# Shaping a helical minibinder against a plant glutathione S-transferase

The surface covered by this binder had two parts: a stretch of strand and loop near the target's N-terminus, and a helical region near its C-terminus. The target was a probable glutathione S-transferase from Pentapetalae, and the binder was a 92-residue minibinder with two helices. Every structure and outcome here was computed rather than measured, so each statement about binding is a prediction from a modeled interface.

Target sequence: MAEVKLLGFWYSPFSHRVEWALKLKGVKYEYREEDRDNKSSLLLQSNPVYKKVPVLIHNGKPIVESIVILEYIDETFEGPSILSKDPYDRALARFWAKFLDDKVTAIVNTFLRQGEEQEKGKNEVCEMLKVLDNELKDKKFFVGDKFGFADIAANLVAFWLGVFEEASGVVLVTSENFPNFCKWRHEYINCSQVKESLPPRDELLAFYRARARAPK

Starting binder: GIEEIIEILKEIIEFLKKRLKQLIRFYNDAVYYLSELRRKMEEKGKPDEIMKKIEKILERIIEFLQDEMRKFRYFYYKALYLLIELRRKKKR

Structure prediction before any mutation:
Amino acid sequence: MAEVKLLGFWYSPFSHRVEWALKLKGVKYEYREEDRDNKSSLLLQSNPVYKKVPVLIHNGKPIVESIVILEYIDETFEGPSILSKDPYDRALARFWAKFLDDKVTAIVNTFLRQGEEQEKGKNEVCEMLKVLDNELKDKKFFVGDKFGFADIAANLVAFWLGVFEEASGVVLVTSENFPNFCKWRHEYINCSQVKESLPPRDELLAFYRARARAPK
Amino acid sequence: GIEEIIEILKEIIEFLKKRLKQLIRFYNDAVYYLSELRRKMEEKGKPDEIMKKIEKILERIIEFLQDEMRKFRYFYYKALYLLIELRRKKKR
């Protein structure tokens, strides 16, 4: 019997991506909640390079980095496909996932830092939002006509970004500035598949308010 | 005054932090034991009634621990934010 463990943090969009993919595949797994202040020896041994969650451990073999793990899950476990069989659609989905992950530093700087780093981050996030607003015009999904790989990766901008804005008081997203993104986000959050997966917003907000740099 | 409130709040925050760490350990242990039980049930092919009852109890314990972790997370981070705000007012 194959054993699947997920080392994660409850507040992390990256851990959430992996847990979501496992549930979509119907994979039974053991979720282990890591402690940020006291990382387990299992975590440190399983991801010695970055010492971060998520880590998927499959039959004792660790796989790290949320997007890498998503591809592994899709290739390894039976169930609904996360990536299309069409090579172009697969490439496009991987591109958008990469695009989103390339913006993580800018997002962190914008909402969890202050000063010059914050201002540089705001500009990069606004440019990201312009790209997304153009791409998501009249679209429900990043690629094709069904929920998939890029949409799982998009949890960061679809759900967490709003929490970050509220927690920090830095607001970049408005219906006036990014109408297509806002319409897409509204539909994303209210989709039944997504609603079942998302953590309670008020708990995330409490966590990120304590961590936001603005009141410090 | 505010200084006394800040000190009491620090004690509450430490209590919540310690309790949350304990709940995380208990949760991780319970999940491990449930995983081991399910492995044993598959080895037998057809689980007996006692193993099924233990499985249900462990599932309920895990749900209870998840609920408690959520409550303690919420109050812990709310208390941290309040401490930050009180320190800003005191420094004024």

At the start, the binder's first helix lay along target residues E30 to E33, while its second helix reached target W10 and the stretch from D202 to A210. Each round made one or two swaps in the reference, meaning the best design so far, and compared the result with it.

Round 1. R88D, near the end of the second helix, was expected to make little difference to binding. The arginine had no lasting contact with the target, whereas the aspartate formed a salt bridge with target R213. Exposed charge pairs often gain little over contact with water, which may explain why this one went unrewarded. The starting design remained the reference.

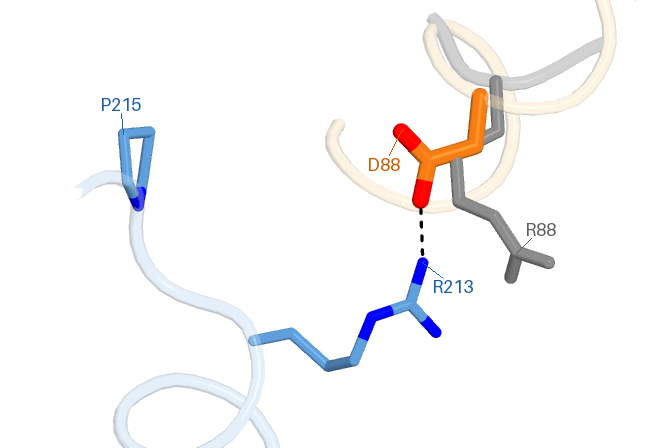
R88D near target R213 and P215, with the old side chain in gray, the new one in orange and target residues in blue. The close-ups each come from a single predicted structure, whose polar contacts are dashed; the description keeps to bonds found in a majority of the models.

Round 2. Y81W, in the second helix, was expected to hurt. The tyrosine had rested against target R209, but with tryptophan the model could not place the binder reliably. The larger ring may have fit poorly there, though no dependable contacts were available to show it. The swap was dropped.

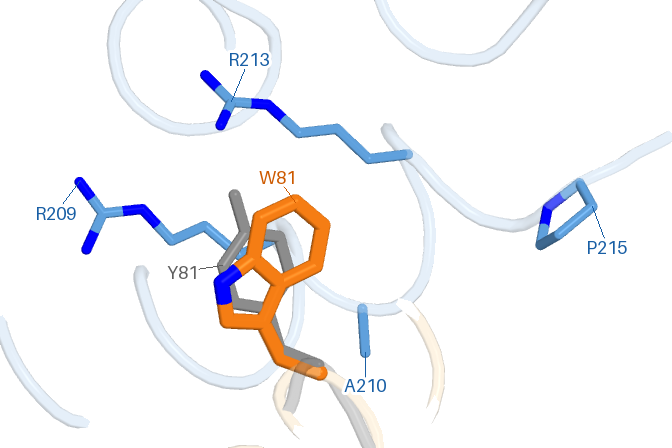
Y81W beside target R209, A210, R213 and P215.

Round 3. Pairing I24T in the first helix with Y81H in the second was expected to hurt badly. Binder I24 had packed against target E33, and binder Y81 against R209; after the swaps, the pose was uncertain. Both replacements offered less nonpolar surface, but the damage could not be assigned to either alone, and neither was kept.

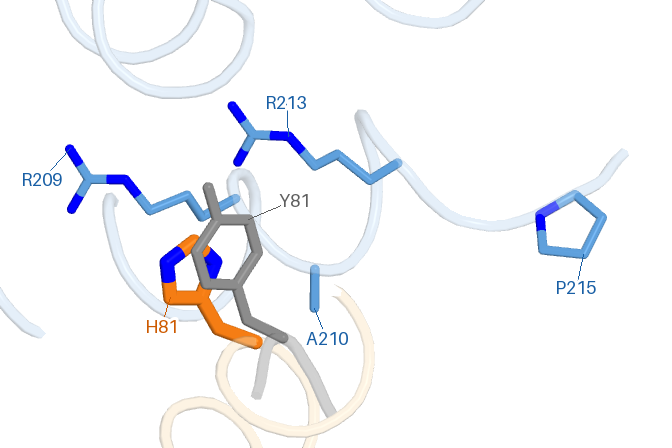
Y81H with target R209, A210, R213 and P215.

Round 4. I84Y, toward the end of the second helix, was expected to help a great deal. The isoleucine had only grazed target A210. The tyrosine lay against A210, R213, A214 and P215, extending the interface into the target's C-terminal loop. Its broad ring probably suited the small nonpolar groups of alanine and proline and the carbon stem of arginine. This design became the reference.

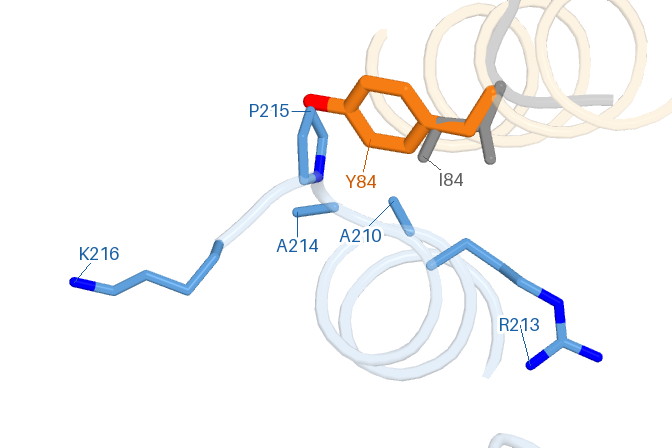
I84Y among target A210, R213, A214, P215 and K216.

Round 5. The swap Y81D was expected to hurt. In the new reference, binder Y81 packed against target R209, A210 and R213. Aspartate still touched the arginines and formed a salt bridge with R213, but it lost A210. Together with round 2, this suggested that tyrosine's particular size and shape mattered more here than added bulk or an opposite charge. Y81 stayed.

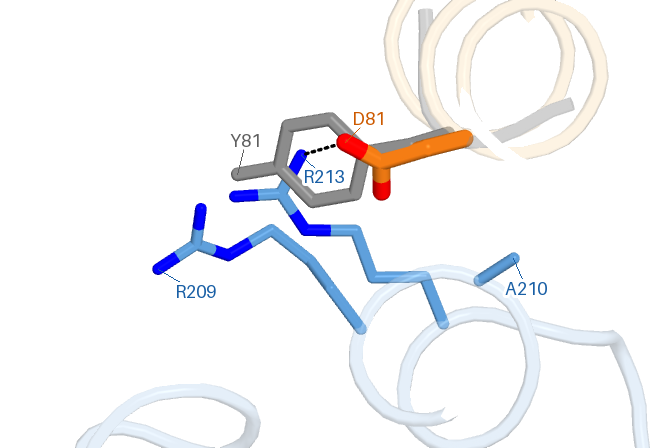
Y81D next to target R209, A210 and R213.

Round 6. I24L, a chemically modest change in the first helix, was expected to hurt severely. Isoleucine had sat against target E33, while leucine left the binder without a dependable pose. The two are equally large but branch at different carbons, so shape may have mattered, although the contacts did not establish a cause. The reference kept I24.

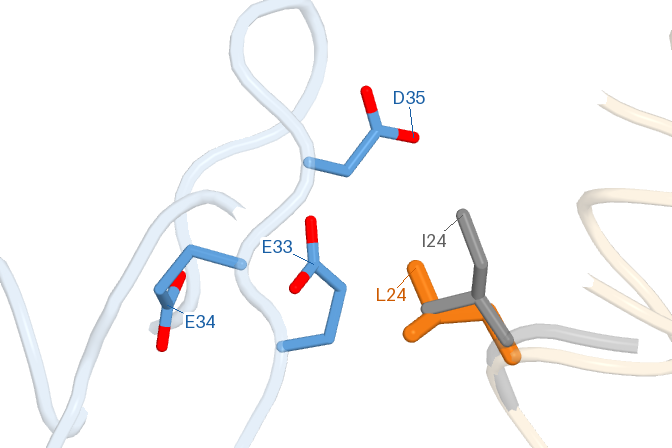
I24L near target E33, E34 and D35.

Round 7. V31L, further along the first helix, was also expected to hurt greatly. The valine had packed against target E30; the leucine met target Y31 instead, and the binder shifted. New packing appeared, including binder K21 on target N38 and binder I24 on target D35. However, hydrogen bonds disappeared from binder Y27 to the target's Y31 backbone, from binder S35 to target E30, and from binder E42 to the target's M1 backbone. The shift plausibly cost more than it gained, and the swap was discarded.

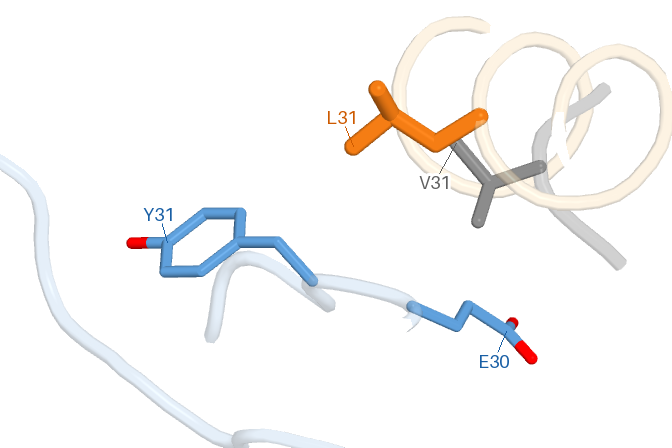
V31L beside target E30 and Y31.

Round 8. Together, R73N and Y77F were expected to hurt badly. These positions sat a turn apart in the second helix. Binder R73 had packed on target W10 and formed a salt bridge with E203, while binder Y77 nestled among target W10, A206, F207 and A210. Shortening and neutralizing one side chain while removing the other's hydroxyl left no trustworthy pose. Either swap could have been responsible, and both were dropped.

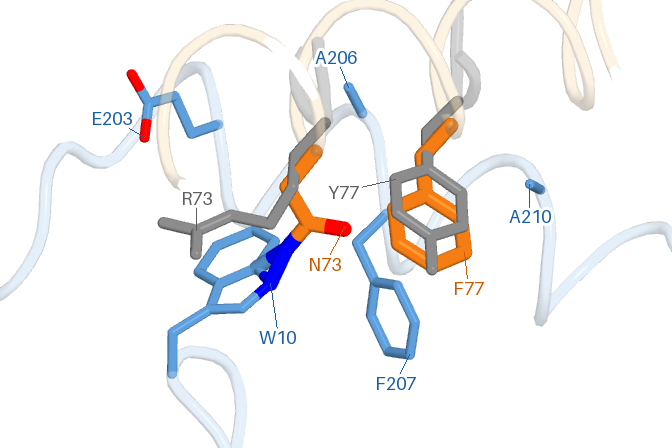
Y77F and R73N facing target W10, E203, A206, F207 and A210.

Round 9. E42W, late in the first helix, was expected to hurt considerably. The glutamate had touched target M1 and hydrogen-bonded to its backbone. With tryptophan, the binder's placement became uncertain. A bulky ring cannot accept hydrogen bonds as a carboxylate does, which may have been part of the problem. E42 was retained.

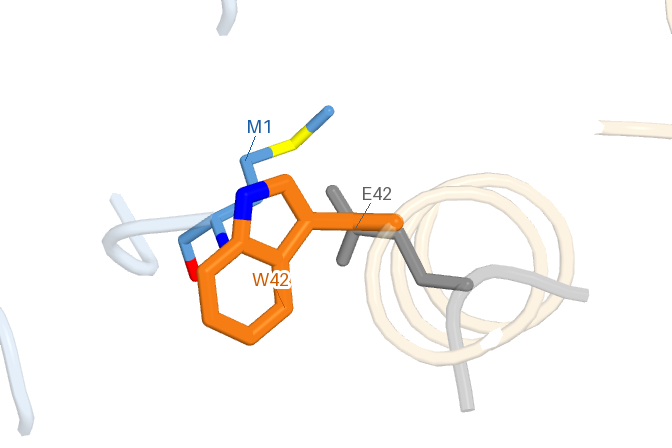
E42W beside target M1.

Round 10. V31R, in the first helix, was expected to help. Like leucine earlier, arginine traded the valine's contact with target E30 for one with target Y31, so that contact alone could not explain the gain. This time, binder Y32 and S35 picked up packing on target E30, and binder N28 on target E33, although binder Y27 and S35 again lost their hydrogen bonds and Y27 left E33. Perhaps the flexible, positive side chain fit beside this glutamate-bearing strand more easily than branched leucine. The design became the reference.

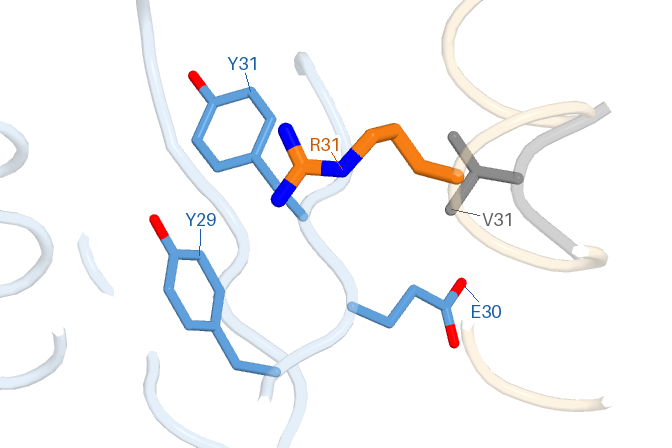
V31R alongside target Y29, E30 and Y31.

Round 11. On its own, R73H in the second helix was expected to hurt. The arginine had packed against target W10 and E203, with salt bridges to E33 and E203. Histidine hydrogen-bonded to W10 and touched F207 but gave up those bridges, and neighboring binder Y77 lost its packing on target W10 and A206. Gains along the first helix, including a salt bridge from binder E42 to target K28, did not compensate. Arginine's reach probably helped seat this region, and it stayed.

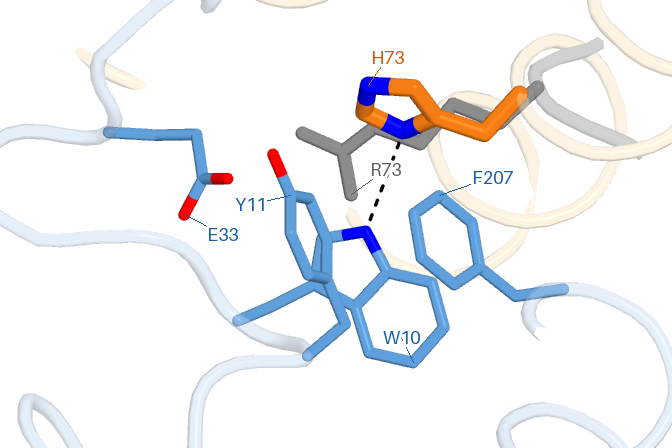
R73H with target W10, Y11, E33 and F207, the old binder laid onto the new pose.

Round 12. The combination of R38W in the first helix and R70H in the second was expected to help. Binder R38 had sat near target K28, another positive charge; tryptophan removed that pairing and packed against K28 and M1. Binder H70 preserved the arginine's packing on target P200 and E203 and added a hydrogen bond to E203. Elsewhere, binder E42 regained its hydrogen bond to the target's M1 backbone, while binder R39 left M1 and binder R73 lost its salt bridges, suggesting those bridges were not essential. Both swaps made chemical sense, but their contributions could not be separated. Both entered the reference.

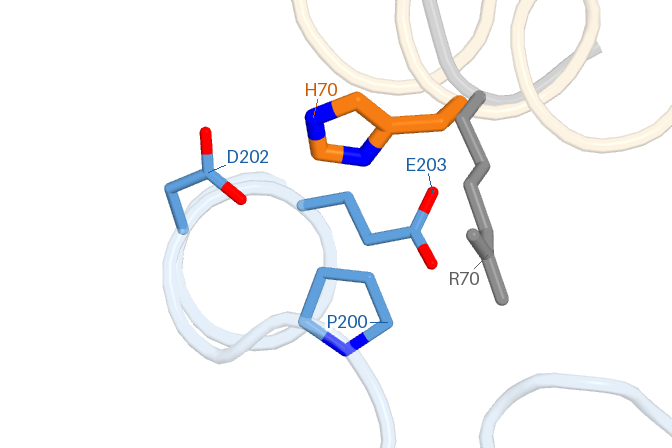
R70H near target P200, D202 and E203.

Round 13. D48T was expected to leave binding about the same. This position lay in the binder's loop, where neither aspartate nor threonine made persistent contact with the target. The reference was unchanged.

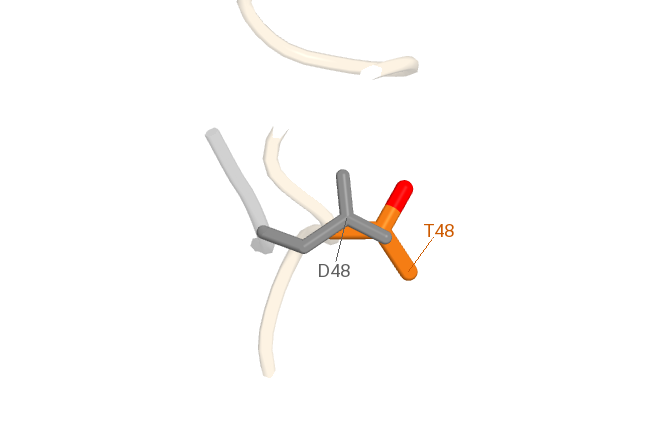
D48T, with no target residue close enough to be drawn.

Round 14. Y74F, in the second helix, was expected neither to help nor to hurt appreciably. Both rings packed against target D202, suggesting that the hydroxyl contributed little. The reference kept its tyrosine.

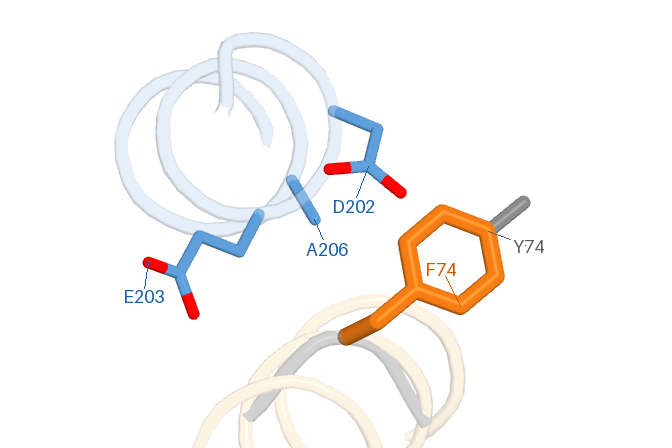
Y74F beside target D202, E203 and A206.

Round 15. Little change in binding was expected from Y32H in the first helix. Histidine maintained the tyrosine's packing on target E30 and added a hydrogen bond to it. Binder R73 regained its salt bridge with target E33 but stopped packing on E203, and binder Y84 picked up target A210. These adjustments apparently balanced out, and the swap was not adopted.

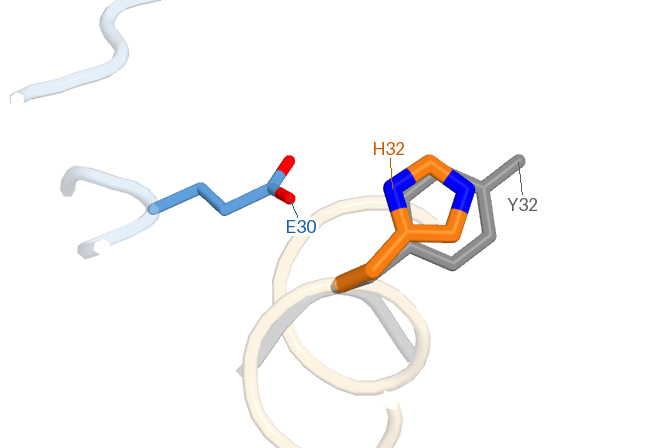
Y32H next to target E30.

Round 16. R88D, now made in the current reference, was again expected to have little effect. Here binder R88 packed against target R213 despite their shared positive charge. Aspartate replaced that pairing with a salt bridge, but binder E85 lost its own bridge to R213. One acidic partner seemed simply to replace another, so R88 stayed.

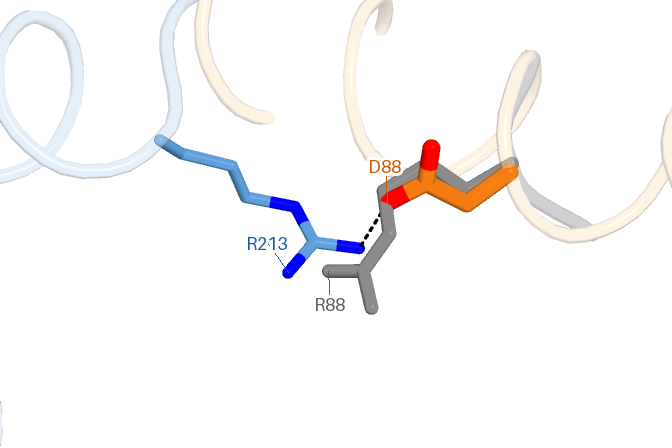
R88D beside target R213.

The best design was the one from round 12, carrying V31R, R38W, R70H and I84Y. It was predicted to bind far better than the starting design, and its interface was modeled with confidence.

Final binder: GIEEIIEILKEIIEFLKKRLKQLIRFYNDARYYLSELWRKMEEKGKPDEIMKKIEKILERIIEFLQDEMHKFRYFYYKALYLLYELRRKKKR

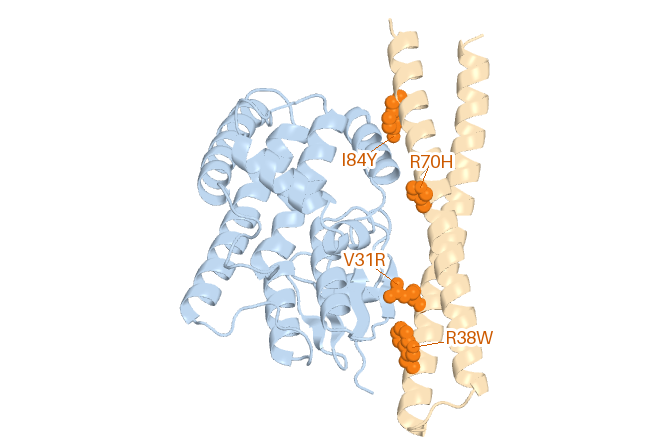
The whole final complex, with the target in pale blue, the binder in pale orange and side chains that differ from the start as orange spheres.

Against the target's C-terminal region, the predictions favored a row of tyrosines on the binder's second helix: Y77 against target W10, A206, F207 and A210; Y81 against R209, A210 and R213; and Y84 against R213, A214 and P215. Placing a ring at 84 gave the largest predicted gain. They also favored the long arginine at binder position 73, beside target W10 and E203, while either tyrosine or phenylalanine served at 74.

Along the target's strand and N-terminus, the predictions favored isoleucine at binder position 24, arginine at 31 and a hydrogen-bonding glutamate at 42. Tryptophan at 38, against target M1 and K28, and histidine at 70, against P200 and E203, were favored as a pair. The swaps to avoid, by these predictions, were leucine at 24 or 31, tryptophan at 42 or 81, aspartate at 81 and histidine at 73. New polar contacts at 32 and 88 brought no expected benefit: this surface seemed to reward well-fitted packing more than an extra salt bridge or hydrogen bond.